Target, a YaaL family protein from a Clostridiaceae bacterium: MGAELVKYGPGNSIKPKSVKRPVFRRSRASAALTCEERHIIDAALRAKEEWLEAGINFEQVTDELLVDYYTYRMKACESKYTYFLRLAKTKGLSHYLQV

Starting nanobody: QVQLQESGGGLVQAGGSLRLSCAASGTIFPALYDGWYRQAPGKQREWVAGIDIVDDAEYADFVKGRFTISRDNAKNTVFLQMNSLKPEDTAVYYCNRVIPWLPSGDQPWGKGTQVTVSS

Numbering is sequential along each chain, rather than by an antibody scheme. The site is a helical surface where the target's Trp51, Met74, Tyr81 and Leu85 offer nonpolar packing among charged residues such as Glu59, Glu78 and Lys89. All structures and binding outcomes here are computed predictions, not measurements. Each variant is compared with the parent sequence, the best design so far.

## Variant 1

Should we expect D52R to boost binding? No, expect a decline. Asp52 in CDR2 forms a salt bridge with target Lys89, and arginine probably repels that lysine, though the variant cannot be placed reliably.

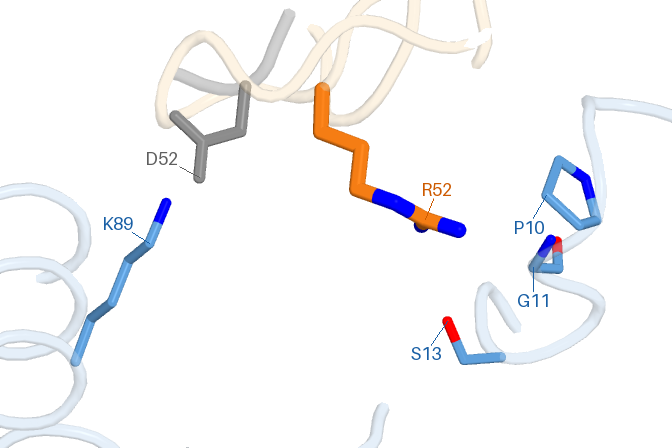
D52R, with the old side chain gray, the new one orange, and target residues including Lys89 blue. Each close-up shows one of several predicted models, with close polar atoms joined by dashes; some don't hold up in repeat predictions, and the text doesn't count them.

## Variant 2

Is P100L a gain, a loss or neutral for binding? A predicted gain. In CDR3, Pro100 contacts only target Trp51, while leucine also reaches Lys48 and Leu52. The broader nonpolar contact plausibly outweighs the packing that binder Asp56 loses against target Lys89. P100L is carried forward.

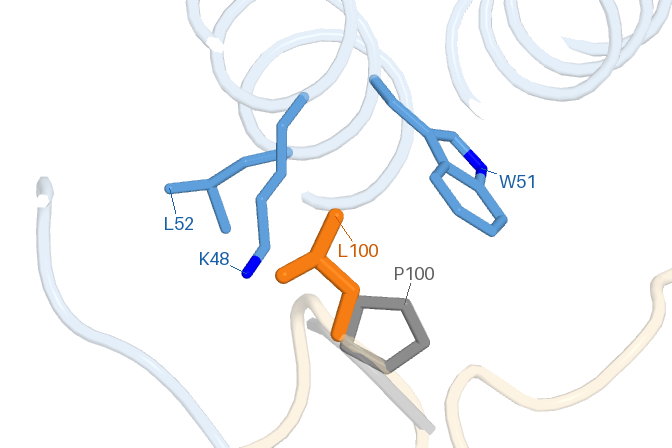
P100L with target Lys48, Trp51 and Leu52.

## Variant 3

Does V98N bind more poorly than the parent sequence? Yes, in the prediction. Neither side chain at this CDR3 position touches the target consistently. The binder shifts and its Phe29 loses target Thr71, so the effect may be indirect.

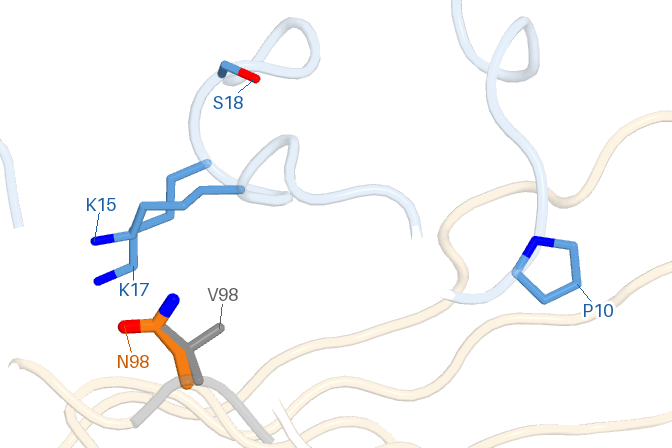
V98N with target Pro10, Lys15, Lys17 and Ser18.

## Variant 4

Is D52W likely to strengthen binding? No, a decline is predicted. Tryptophan trades the salt bridge to target Lys89 for contact with target Val99, and binder Leu32 and Val54 lose some packing. Bulk seems a poor substitute for the charge pair.

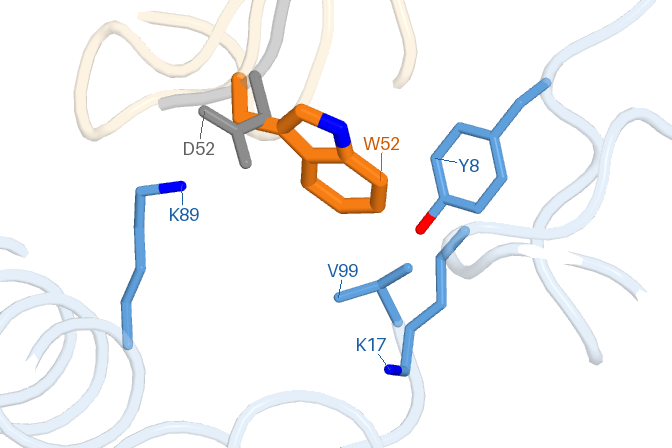
D52W with target Lys89 and Val99.

## Variant 5

Do I28Y, I53P, V54Y and L100P add up to a gain, a loss or neither? A large predicted loss. In the parent sequence, these positions contact target Lys75, Trp51, Leu85 and Leu52, among others. No dependable pose emerges, and although L100P undoes an earlier gain, the blame cannot be divided.

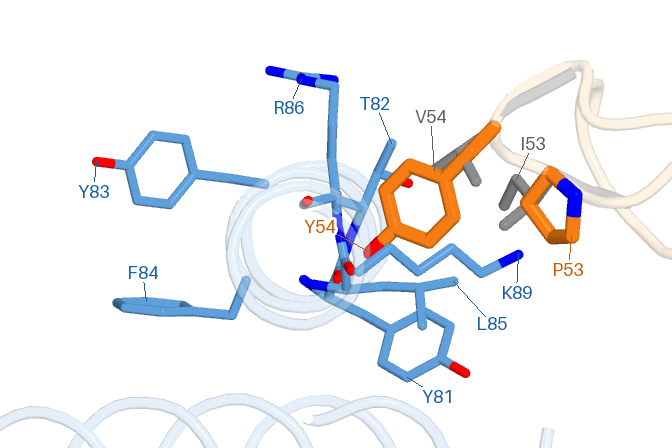
V54Y and I53P laid onto the parent's pose, with target Tyr81, Leu85 and Arg86.

## Variant 6

Would a colleague be right that L100T weakens binding? Yes, as modelled. Threonine keeps target Leu52 but gives up Lys48 and Trp51. Shorter and more polar than leucine, it probably covers this patch less well.

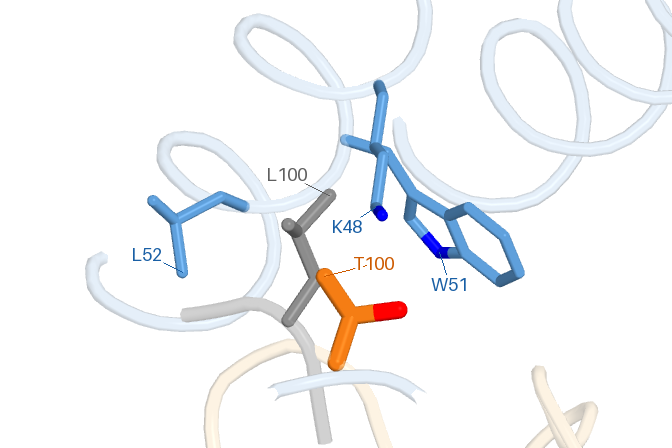
L100T with target Lys48, Trp51 and Leu52.

## Variant 7

Should D52E improve binding? No, expect it to fall. Glutamate preserves the salt bridge to target Lys89, but the binder moves and its Phe29 leaves target Thr71. Length therefore appears to matter alongside charge.

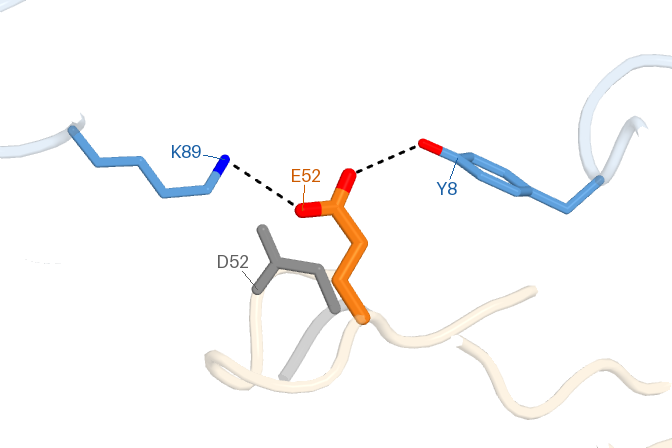
D52E with target Tyr8 and Lys89.

## Variant 8

How would you class P30Y, L32D and L100W together: gain, loss or neutral? A large computed loss. The original residues rest against target Glu78 and the Trp51 patch. Burying a charge or adding bulky rings there could be costly, but there is no trustworthy pose to check.

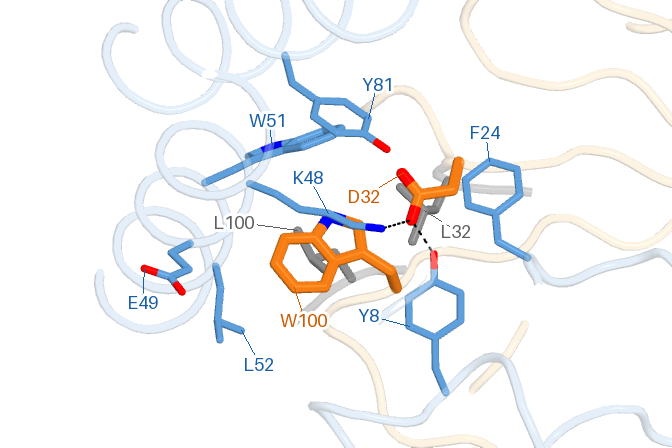
L100W and L32D with target Lys48, Trp51, Leu52 and Tyr81.

## Variant 9

Do F29M, V54P, L100F and S104G weaken binding? Yes, greatly, the prediction says. Binder Phe29 ordinarily lies against target Phe58, Thr71, Met74 and Lys75. Losing that ring may hurt, but packing positions 54 and 100 change too, and the variant's placement is uncertain.

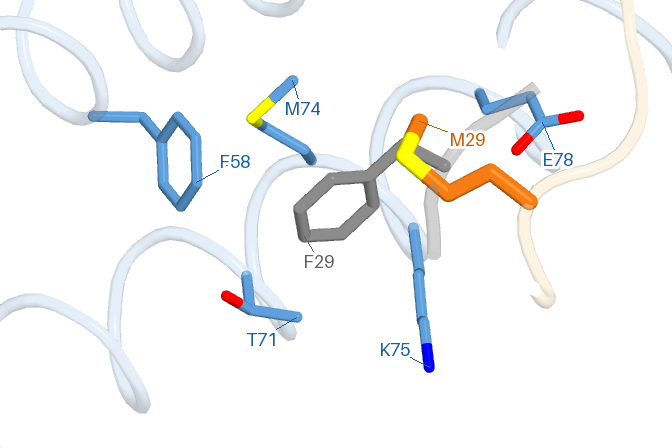
F29M with target Phe58, Thr71, Met74 and Lys75.

## Variant 10

Can we expect a boost from I28P, V54A and L100P? No, a decline is likely. Binder position 28 loses its backbone hydrogen bond to target Lys75, Ala54 loses target Thr82 and Arg86, and Pro100 retains only target Trp51. New packing by binder Leu32 and Ile53 apparently fails to compensate.

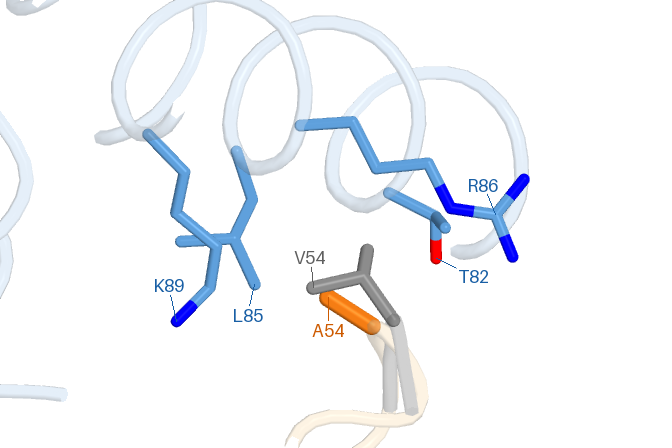
V54A with target Thr82, Leu85, Arg86 and Lys89.

## Variant 11

Are D52F, E58L, L100S and W101R a gain, a loss or neutral? A large predicted loss, with no reliable pose. The changes remove the acid paired with target Lys89 and replace both CDR3 side chains covering target Trp51. Any of these could contribute.

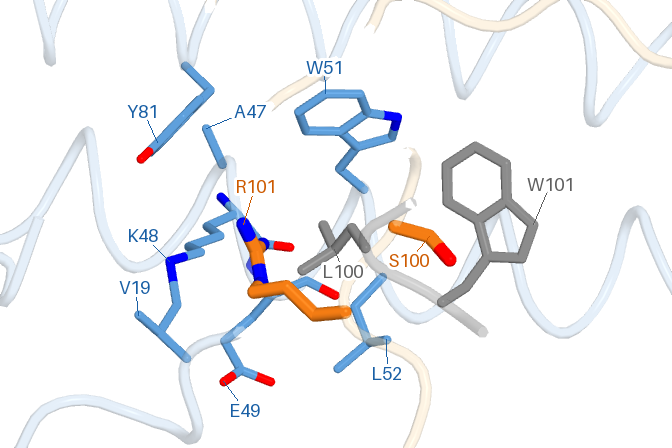
W101R and L100S laid onto the parent's pose, with target Lys48, Trp51 and Leu52.

## Variant 12

Is binding poorer with I28P, V54I, N96D and S104T? Yes, it is predicted to be. Binder Ile54 keeps valine's partners, while positions 96 and 104 have little or no target contact either way. Binder Pro28 again lacks the backbone hydrogen bond to target Lys75, a possible cause that is not isolated here.

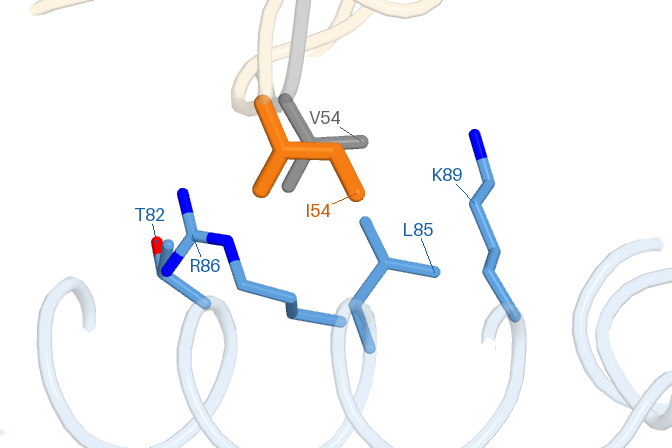
V54I with target Thr82, Leu85, Arg86 and Lys89.

## Variant 13

Should we expect L32I to boost binding? No, expect about the same. This CDR1 position keeps target Trp51 and adds Lys48 and Tyr81, yet the extra contacts bring no clear advantage. The parent sequence stays.

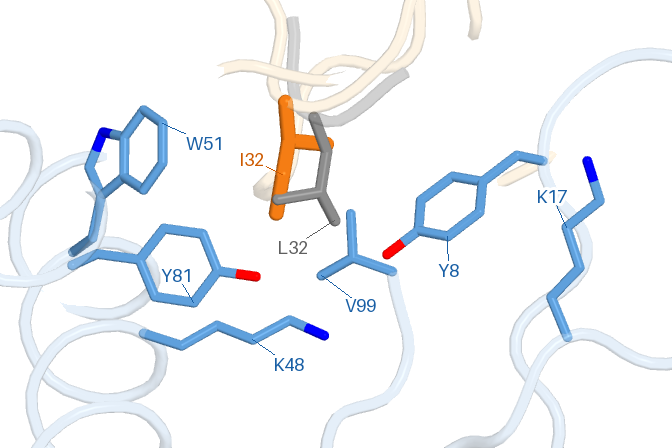
L32I with target Lys48, Trp51 and Tyr81.

## Variant 14

Would you call I53V, V54A and V98N a gain, a loss or neutral? A modelled loss. Binder positions 53 and 101 both lose target Trp51 as the pose shifts. That may outweigh new contacts, including a salt bridge from binder Asp55 to target Arg86.

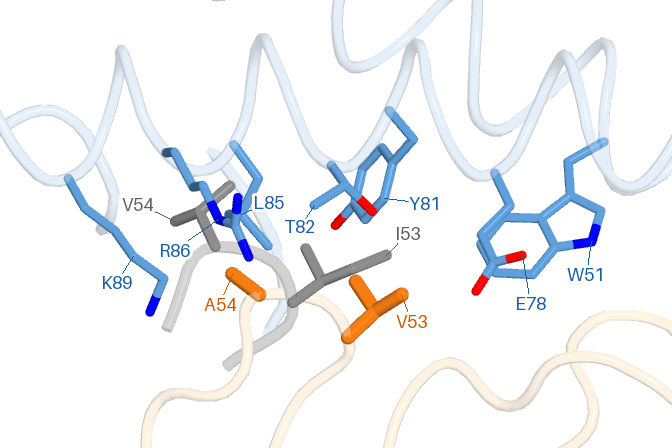
V54A and I53V with target Glu78, Tyr81, Leu85 and Arg86.

## Variant 15

Would a colleague be right that F29L, V54A and L100M reduce binding? Yes, a steep drop is predicted. The original side chains meet the target around Met74, Leu85 and Trp51, respectively. Their replacements remain nonpolar, suggesting that shape matters, but no credible pose shows how.

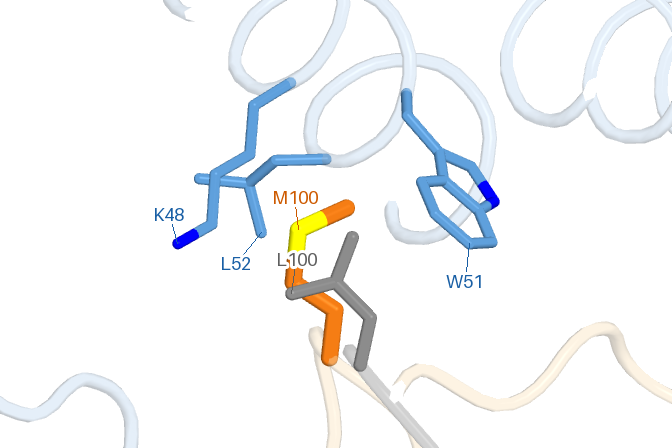
L100M with target Lys48, Trp51 and Leu52.

## Variant 16

Should P30H, A31G and S104P improve binding? Yes, a boost is predicted. Binder Pro30 sits against target Glu78, whereas histidine only grazes Glu78 and Trp51. Binder Gly31 and Pro104 make no lasting contact. Elsewhere, binder Trp47 gains target Ile14 and binder Phe29 loses target Phe58. These contacts do not explain the gain. All three changes are carried forward.

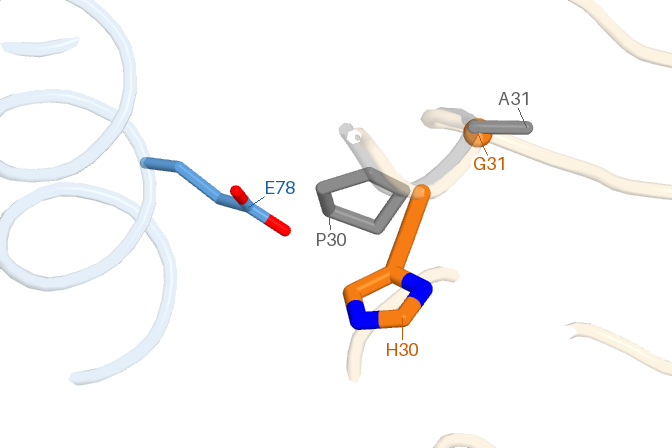
P30H and A31G with target Glu78.

## Variant 17

Is D56F a gain, a loss or neutral? A predicted loss. Asp56 in CDR2 both leans on target Lys89 and pairs with its charge. Phenylalanine only brushes the lysine, so in this setting it seems to offer little in return for the salt bridge.

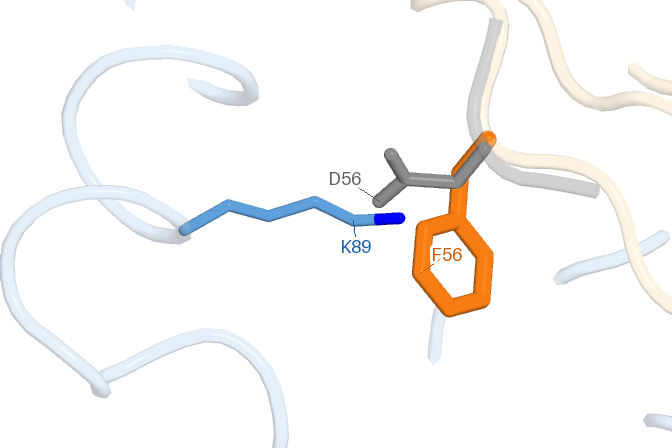
D56F with target Lys89.

## Variant 18

Do L32Y, I53N and W101H make binding poorer? Yes, far poorer in the prediction, and the pose is unresolved. All three original residues contact target Trp51, and binder Trp101 also hydrogen bonds to target Glu59. Disrupting this largely nonpolar cluster is a plausible cause.

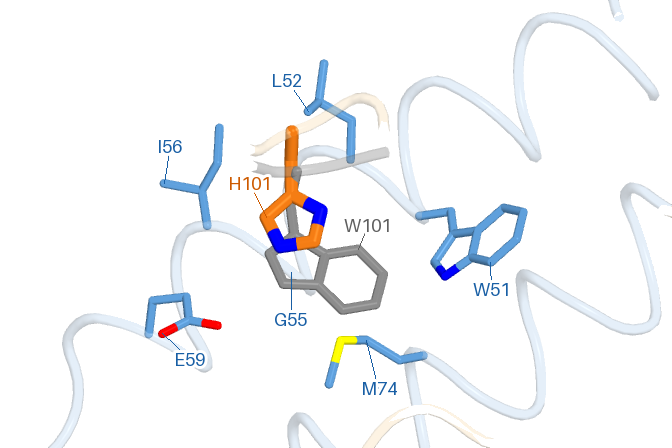
W101H laid onto the parent's pose, with target Trp51, Glu59 and Met74.

## Variant 19

Can we expect a boost from L32I, V54A, D56F and V98N? Yes, stronger binding is predicted. Binder Ile32 adds target Lys48, Ala54 releases target Lys89, and Phe56 gives up the salt bridge but settles against target Arg86 and Lys89. Binder Asn98 has no consistent partner.

The smaller alanine may make room for the ring to lie along those long basic side chains, though no change can be credited separately. Tried singly, L32I is neutral and D56F and V98N are unfavorable, so context appears to matter. All four are carried forward.

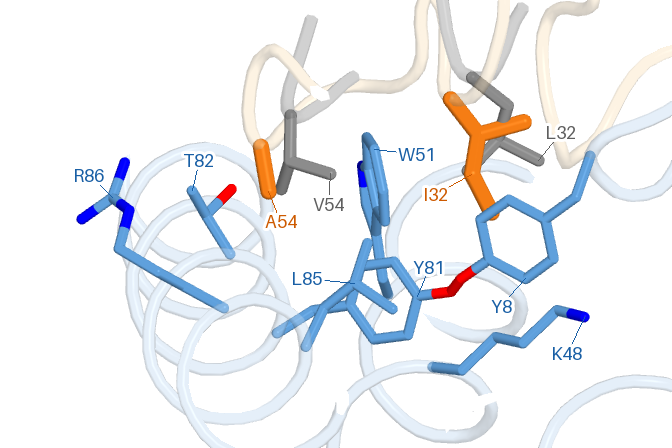
L32I and V54A with target Lys48, Trp51, Tyr81, Leu85 and Arg86.

## What the target wants

The best design overall: QVQLQESGGGLVQAGGSLRLSCAASGTIFHGIYDGWYRQAPGKQREWVAGIDIADFAEYADFVKGRFTISRDNAKNTVFLQMNSLKPEDTAVYYCNRNILWLPPGDQPWGKGTQVTVSS

It carries P30H, A31G, L32I, V54A, D56F, V98N, P100L and S104P. Its predicted binding is far better than the starting nanobody's, with moderate confidence in the modelled interface.

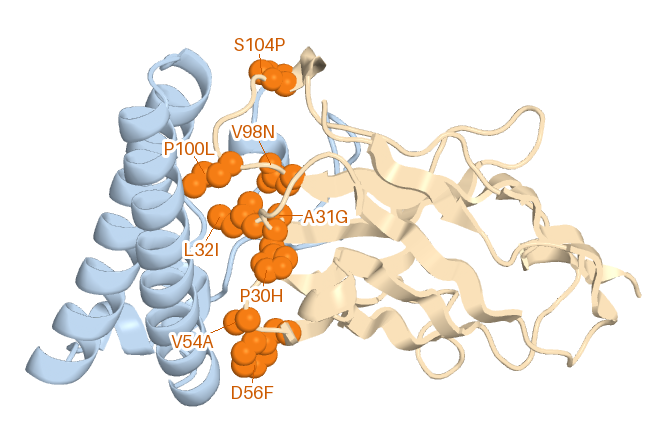
The final complex, with the target pale blue, the binder pale orange and side chains that differ from the start as orange spheres.

The predictions favor nonpolar cover around target Trp51, supplied by binder Leu100, Trp101 and leucine or isoleucine at 32. They also favor a short acid, Asp52, facing target Lys89. Binder Phe29 beside target Met74 and binder Trp101 bonded to target Glu59 look worth keeping, although neither is changed alone. Along the target helix from Glu78 to Lys89, the favored binder combination is nonpolar Ile53, small Ala54 and aromatic Phe56.

The predictions discourage a positive, bulky or longer side chain at binder position 52, proline or threonine at 100, and Phe56 or Asn98 introduced alone. The largest predicted losses all come from replacing several contacting residues at once, with Leu100 or Trp101 among them.